Nanobody substitutions against a Rieske iron-sulfur subunit

The target is the Rieske iron-sulfur subunit of a bacterial cytochrome bc1 complex.

Target sequence: MQQGVVALYQRCVHLGCRVPWCLSSQWFECPCHGSRYDHVGEQKRGPAPRGMDRFVVSVQGGSVFVDTKTVIIGPPIGTNTTGQDPEGPHCNGEASAG

Starting nanobody, numbered sequentially along its chain: EVQLVESGGGVVQPGGSLRLSCAASGFTFSSYDMYWYRQAAGIERELIASIAYDGGTDYVKSVKGRFTISRDNSENTMYLQMNSLRAEDTGLYYCAKSPFAGDIVVAYDPRLYLYWGQGTLVTVSS

In silico complex, binder last:
């Protein structure tokens, strides 16, 4: 099993907002409606219906290339291959009602 | 070859303003997302603002409302306008370029494979 470089489409699966990386939580955190994804793009919270879509990556001559013509649909809600919890405070508001 | 050259750093009193510039060359500037990061002594670099190839912007909470990122594709230059500066804004400010054109980011740690400038120092002293 090869641990390759993974390239993610950095648009939220919910409504297409750009999804910045949050250094404190080490997650991708959408500012629009609160979707959250772990560091490999697996959905953790919010309205997005799946994880972030991704692209095939290859390494040639020490350079990293991405094939943007083939989009791999992101994994379903509940996929958790990393076991990653937030590693610190979220960057977007913790607008929990409770 | 990709080159990113930051400028505009300096010493400023709290509450003051600075405008940073990042001159870019060696790639099609208008096709790539660009970032400002900063690094205080003893702390890892932190993302503070991003600007997409199509002009969309995002900010971390600690600078939102005080800092404005912008780009001028005709001049291959990105800017960071910093207002209401605080002592905690002191640090080395880096311009960074995404490794891929468009809306593509390296997973696990998006700081991997970014292209970096050498940084410009901002000191906010009372």
């Amino acid at each position: 099993m090869q641990q390759g470089v993974v390239a993610l489409y950095q648009r939220c699966v919910h409504l297409g907002c750009r999804v910045p990386w949050c250094l404190s939580s080490q997650w991708f955190e959408c500012p629009c409606h609160g979707s959250r994804y772990d560091h490999v793009g697996e959905q953790k919270r919010g309205p997005a219906p799946r994880g972030m879509d991704r692209f095939v990556v290859s390494v040639q001559g020490g350079s990293v290339f991405v094939d943007t013509k083939t989009v791999i649909i992101g994994p379903p809600i509940g996929t958790n291959t990393t076991g990653q919890d937030p590693e610190g405070p979220h960057c977007n508001g913790e607008a929990s009602a409770g | 070859e990709v080159q990113l050259v930051e400028s505009g750093g300096g010493v400023v009193q709290p509450g003051g303003s600075l405008r940073l510039s990042c001159a870019a060359s060696g790639f099609t500037f208008s096709s790539y997302d660009m970032y400002w990061y900063r690094q205080a002594a003893g702390i890892e670099r932190e993302l503070i603002a991003s600007i997409a190839y199509d002009g969309g912007t995002d900010y971390v909470k600690s600078v939102k409302g005080r800092f404005t990122i912008s780009r001028d594709n005709s001049e291959n230059t990105m800017y960071l306008q910093m207002n209401s500066l605080r002592a905690e804004d002191t640090g080395l400010y880096y311009c960074a370029k995404s490794p891929f054109a468009g809306d593509i980011v390296v997973a696990y740690d998006p700081r991997l494979y970014l292209y970096w400038g050498q940084g410009t120092l901002v000191t906010v002293s009372s």

All structures and binding effects here are model predictions, and experiments might show something different.

1. The first substitution is F100V in CDR3, where the phenylalanine lies against target V64 and V66. It is predicted to be neutral, so the starting design remains the parent, the best design so far. Valine keeps the target V66 contact, while binder A107 loses its packing with target V6 and binder Y108 its backbone hydrogen bond to target H39. The aromatic ring appears dispensable.

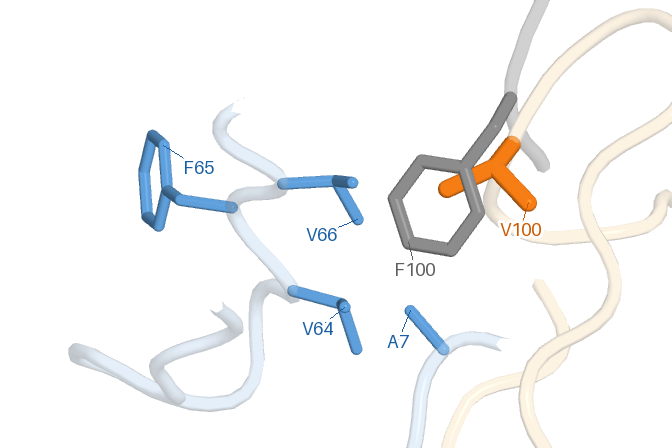
F100V near target A7, V64, F65 and V66, with the old side chain gray, the new one orange and target residues blue. Only one of the repeated predictions is pictured each time, with dashes for its possible hydrogen bonds; the text goes by what most predictions agree on, which may be fewer bonds.

2. D103L replaces a CDR3 aspartate that forms salt bridges with target R11 and R18, rests against target Y9 and R11, and shares a backbone hydrogen bond with target Q10. Predicted affinity falls, and the parent is kept. The candidate cannot be placed reliably on the target, plausibly because leucine offers no negative charge to complement the arginines.

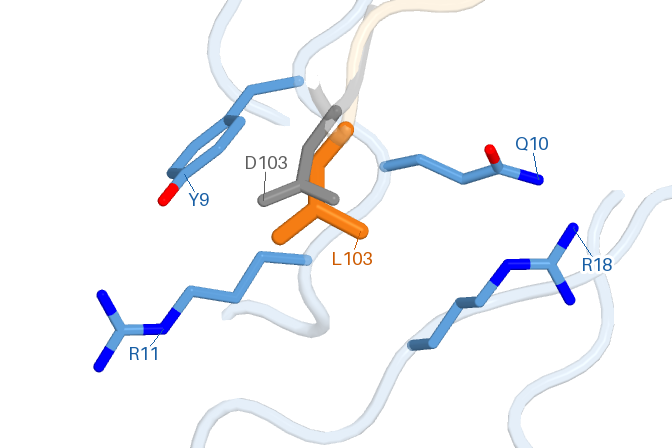
D103L with target Y9, Q10, R11 and R18.

3. In P110G, a CDR3 proline resting on target W21 becomes glycine. This candidate ranks better and becomes the parent. Glycine only grazes target W21, Q26 and H39, but the binder shifts: its D109 gains a backbone hydrogen bond to target G4, and its L112 meets target W21. Binder A107 stops packing against target V6 and L8, and binder Y108 loses its bond to target H39. Removing proline's backbone constraint may let the loop settle more favorably.

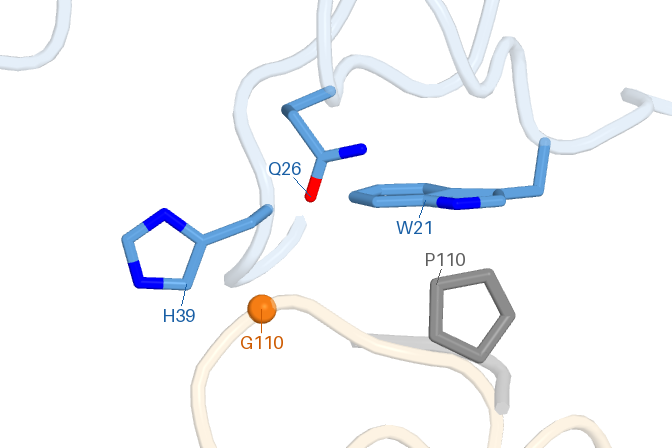
P110G beside target W21, Q26 and H39.

4. G110W puts tryptophan at the same position, where glycine makes only glancing contact with target W21, Q26 and H39. The result is a predicted loss, so glycine stays. No dependable binding arrangement emerges. The preference for glycine over both proline and tryptophan suggests that this spot needs smallness or flexibility.

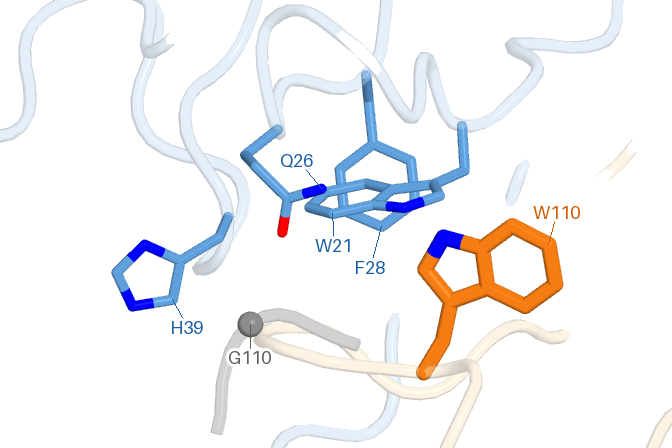
G110W with target W21, Q26, F28 and H39.

5. L112I changes the branching of the CDR3 leucine that leans on target W21. Predicted affinity decreases, and leucine is retained. Isoleucine touches target W21 and F28, and binder Y37 gains contact with target L23. These added contacts do not explain the loss, though branching next to the backbone may suit this loop conformation less well.

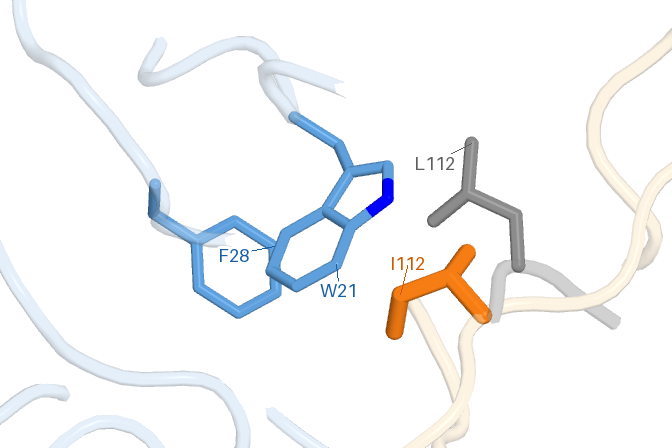
L112I next to target W21 and F28.

6. CDR3 residue I104 sits against target F55 and T68, and I104R makes it long and positively charged. The candidate ranks far worse and is dropped. Its position on the target is uncertain. A likely cost is stripping water from a charged group at a site that suits a compact hydrophobic side chain.

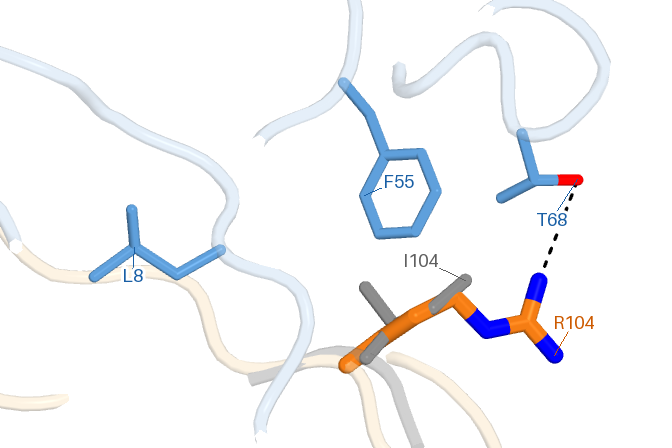
I104R among target L8, F55 and T68.

7. D58Q removes the charge from a CDR2 residue that just brushes target P20. Predicted affinity is about unchanged, and the parent stands. Glutamine lies at the edge of target R18, P20 and P31, so neither side chain seems to contribute much in this binding arrangement.

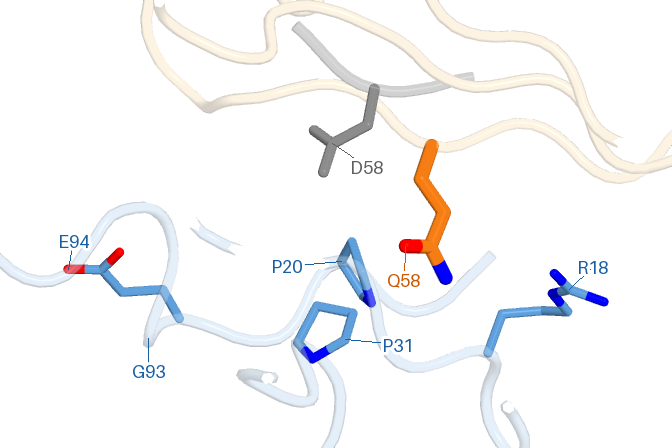
D58Q near target R18, P20 and P31.

8. D109P introduces proline where the CDR3 backbone hydrogen-bonds to the backbone of target G4. It is predicted to be deleterious and is not kept. The modelled complex is too uncertain to show new contacts. Proline lacks an amide hydrogen and restricts backbone angles, either of which could disturb this pairing.

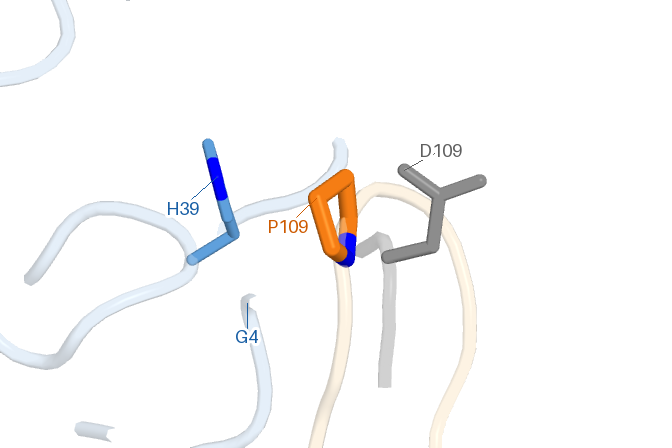
D109P with target G4 and H39.

9. A107M lengthens a CDR3 alanine whose contact in the parent is a backbone hydrogen bond with target V6. The predicted gain is large, making this candidate the parent. Methionine keeps that bond and nestles among target V6, W21, F28 and H39, apparently filling a largely aromatic pocket that alanine leaves empty. The binder also shifts: its framework L47 meets target L23, and its Y53 hydrogen-bonds to target R11 and replaces binder A52 against target R18.

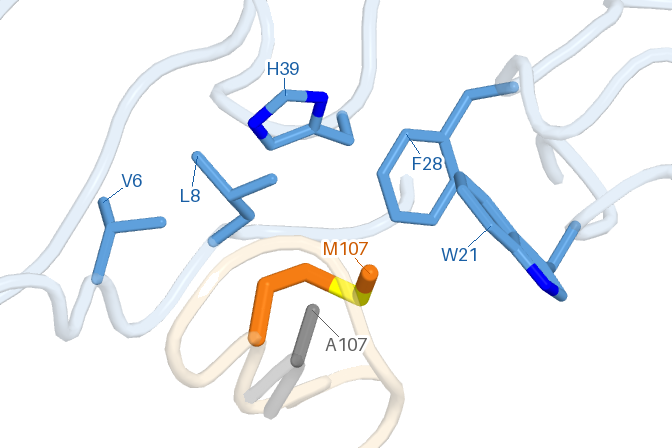
A107M among target V6, L8, W21, F28 and H39.

10. L112V shortens the CDR3 leucine lying against target W21. Predicted affinity falls sharply, so leucine stays. Valine still touches target W21, but the binder moves. Its Y53 loses target R11 and R18, and its D58 loses a hydrogen bond to the target L23 backbone. New contacts from binder Y35, Y37 and D54 seem not to compensate. Reaching the tryptophan with a shorter side chain may displace the rest of the interface.

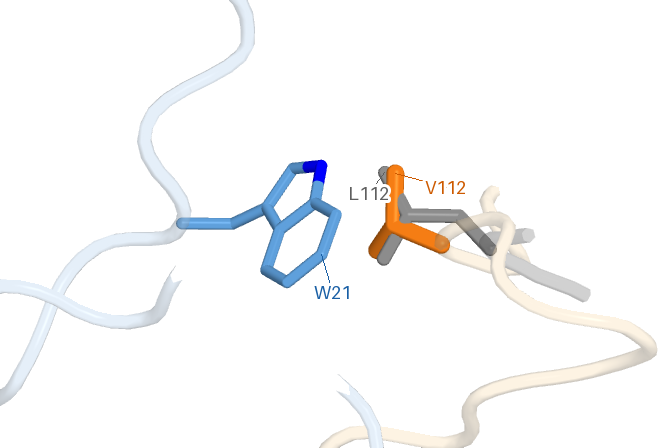
L112V beside target W21.

11. M107G removes the CDR3 side chain that contacts target V6, W21, F28 and H39. A large predicted loss follows, and methionine is retained. Glycine preserves only the backbone bond to target V6, while binder Y53 loses its bond to target R11 and binder Y108 leaves target V64. Together with the alanine comparison, this suggests that filling the pocket matters beyond backbone pairing.

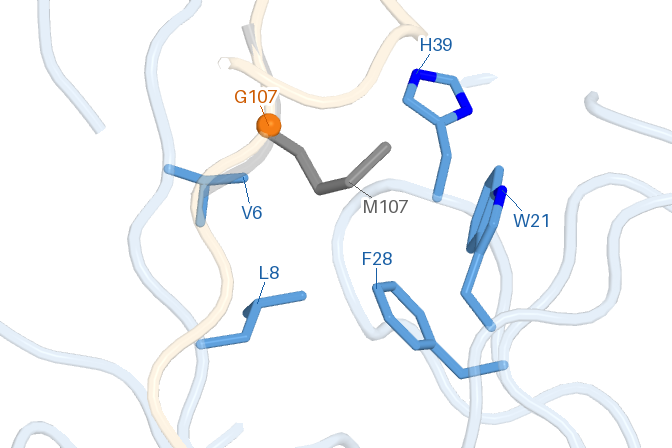
M107G with target V6, L8, W21, F28 and H39.

12. V106L enlarges a CDR3 valine that rests on target A7. The candidate ranks worse and is set aside. Leucine reaches target V5, A7 and V64, but binder Y108 and Y113 lose their contact with target V64. The larger side chain probably crowds out its own neighbors.

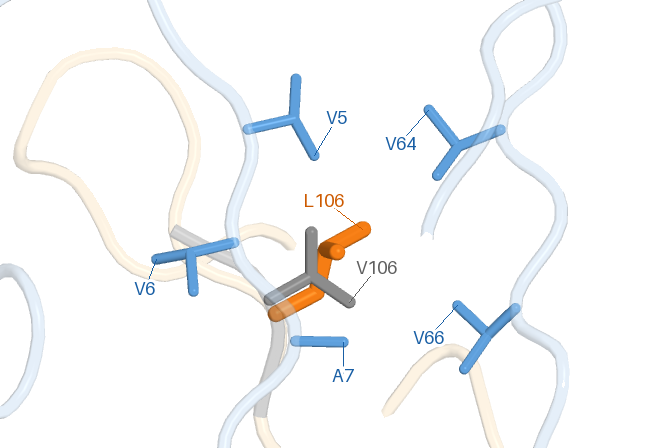
V106L near target V5, A7 and V64.

13. In CDR1, D33T replaces an aspartate that forms a salt bridge with target R18. Predicted affinity decreases, leaving the parent in place. Threonine scarcely reaches the arginine, and binder D58 and V60 lose hold of target L23. Other contacts appear, including a salt bridge from binder D54 to target R11, but apparently do not make up for the missing charge pair.

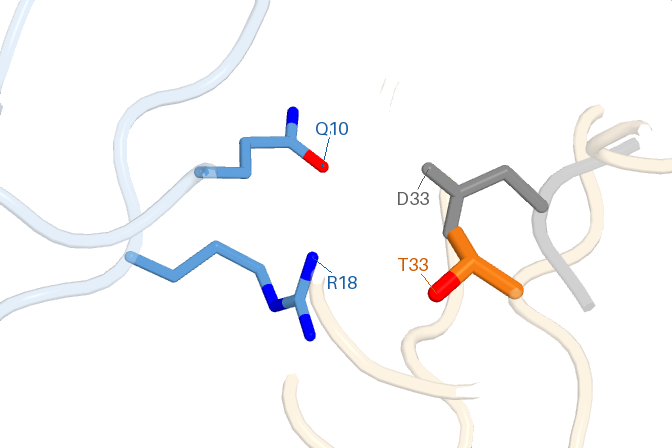
D33T beside target Q10 and R18.

14. D33L swaps the same salt-bridge partner of target R18 for a hydrophobic residue. This is predicted to be strongly deleterious, and aspartate stays. Leucine only skims target Q10 and R18, while binder Y53 loses target R18 and binder D58 loses target L23. Both replacements remove the charge, and leucine may cost more because it has no polar group for these polar surroundings.

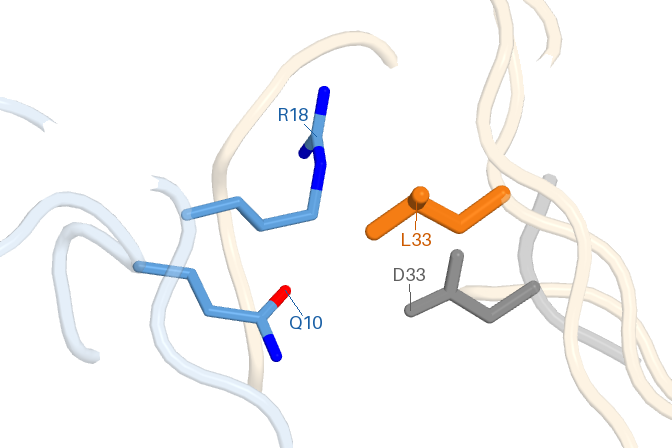
D33L beside target Q10 and R18.

15. D103S puts a small polar residue in place of the CDR3 aspartate that pairs with target R11 and R18 and contacts target Y9 and Q10. The candidate ranks far worse and is discarded. Serine keeps the contacts with target Y9 and Q10 and hydrogen-bonds to target R11, but the salt bridges disappear, as do the arginine contacts of binder Y53 and G102. With leucine also unfavorable, the requirement appears to be negative charge, for which polarity alone cannot substitute.

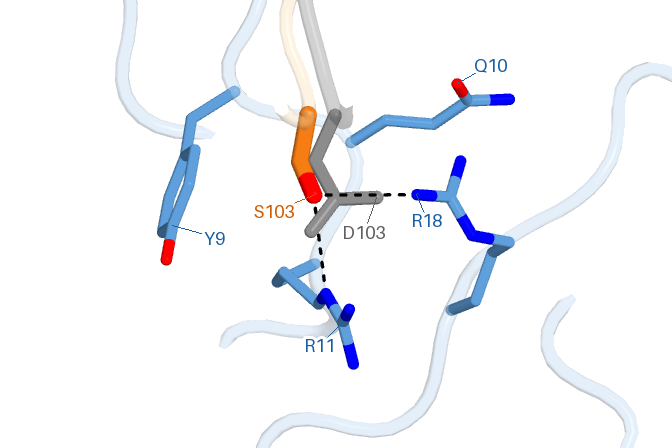
D103S with target Y9, Q10, R11 and R18.

16. L114V trims a CDR3 leucine that has no consistent contact with the target. Predicted affinity rises, and the candidate becomes the parent. Valine makes no consistent contact either, and binder Y108 loses its packing with target V64. The contacts do not explain the gain, although an indirect effect on loop shape is possible.

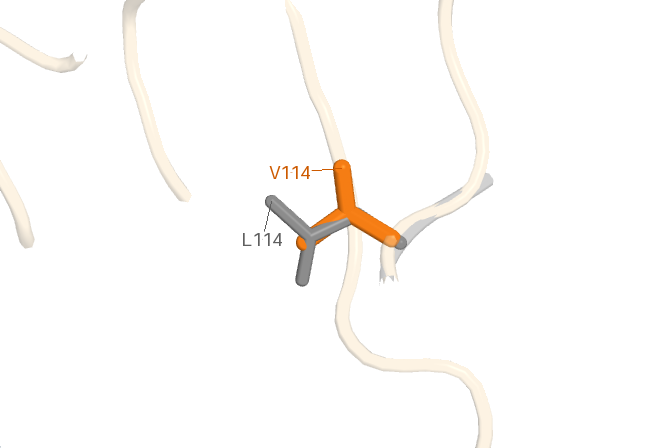
L114V, with no target residue close enough to draw.

17. L112I is now made in a parent carrying M107 and V114, where the leucine still lies against target W21. This time it is predicted to be neutral, and the parent is unchanged. Isoleucine keeps that contact, while binder V106 loses target A7. The contrast with candidate 5 suggests that a substitution's effect depends on the surrounding sequence.

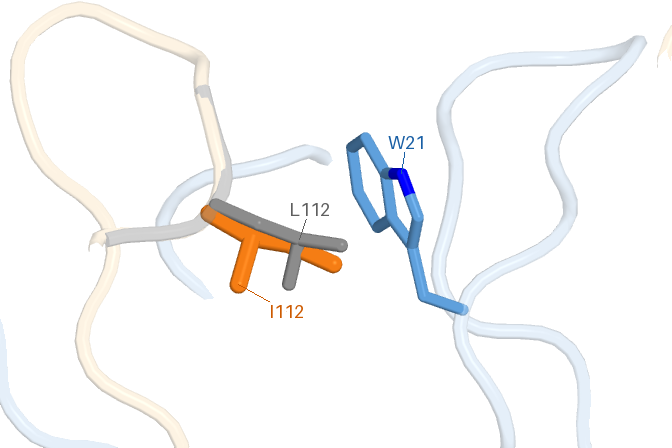
L112I next to target W21.

18. S31N alters a CDR1 serine with no lasting target contact. The candidate ranks about the same and is not carried forward. Asparagine also stays clear of the target, which probably explains the tolerance, although binder Y108 regains contact with target V64.

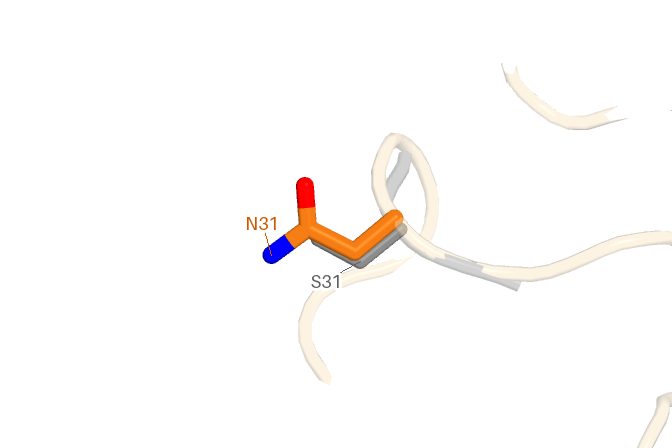
S31N, with no target residue near enough to show.

19. A52G removes a CDR2 methyl group that lightly touches target R18. Predicted affinity holds about level, so alanine remains. Glycine is similarly marginal to the arginine, suggesting that the methyl group adds little.

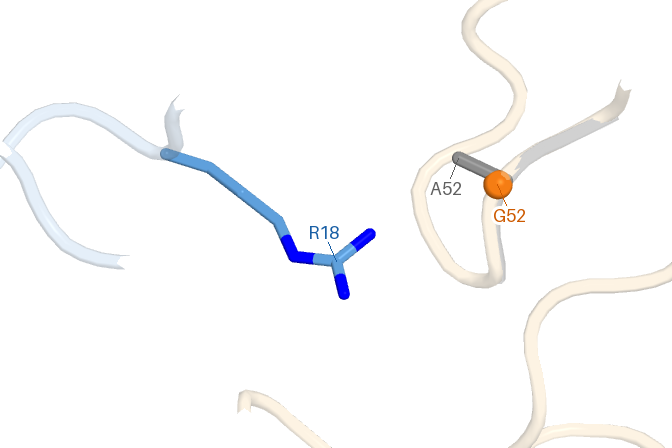
A52G near target R18.

The best design overall is candidate 16, which carries P110G, A107M and L114V. It ranks far better than the starting nanobody, and its interface is predicted with confidence.

Final sequence: EVQLVESGGGVVQPGGSLRLSCAASGFTFSSYDMYWYRQAAGIERELIASIAYDGGTDYVKSVKGRFTISRDNSENTMYLQMNSLRAEDTGLYYCAKSPFAGDIVVMYDGRLYVYWGQGTLVTVSS

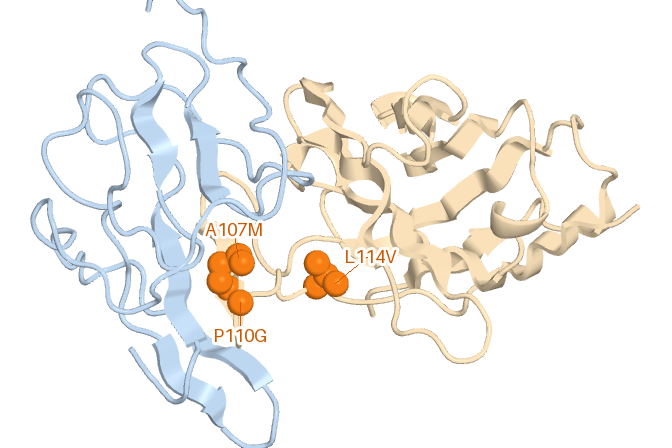
The final complex, with the target pale blue, the binder pale orange and the side chains that differ from the start as orange spheres.

The predictions favor a binder whose CDR3 runs along a target strand and its flanking loop residues. Binder D103, V105, M107 and D109 pair through their backbones with target Q10, L8, V6 and G4, respectively. Along this stretch, binder position 107 benefits from a long hydrophobic side chain, with methionine reaching target V6, W21, F28 and H39. Isoleucine suits position 104 against target F55, and compact valine suits 106 against target A7. Further along the binder, the preferences are glycine at 110, a leucine-sized residue at 112 against target W21 and, for unclear reasons, valine at 114.

The other main predicted requirement is negative charge, with binder D33 facing target R18 and binder D103 facing target R11 and R18. Binder Y53 also engages these arginines, while binder L47, D58 and V60 gather around target L23. Binder positions 31, 52, 58 and 100 each tolerate the substitution tried, though 58 is tested only before it engages target L23.

The predictions argue against removing the binder's charge at 33 or 103, placing arginine at 104 or proline at 109, adding bulk at 106 or 110, and shortening the side chains at 107 or 112.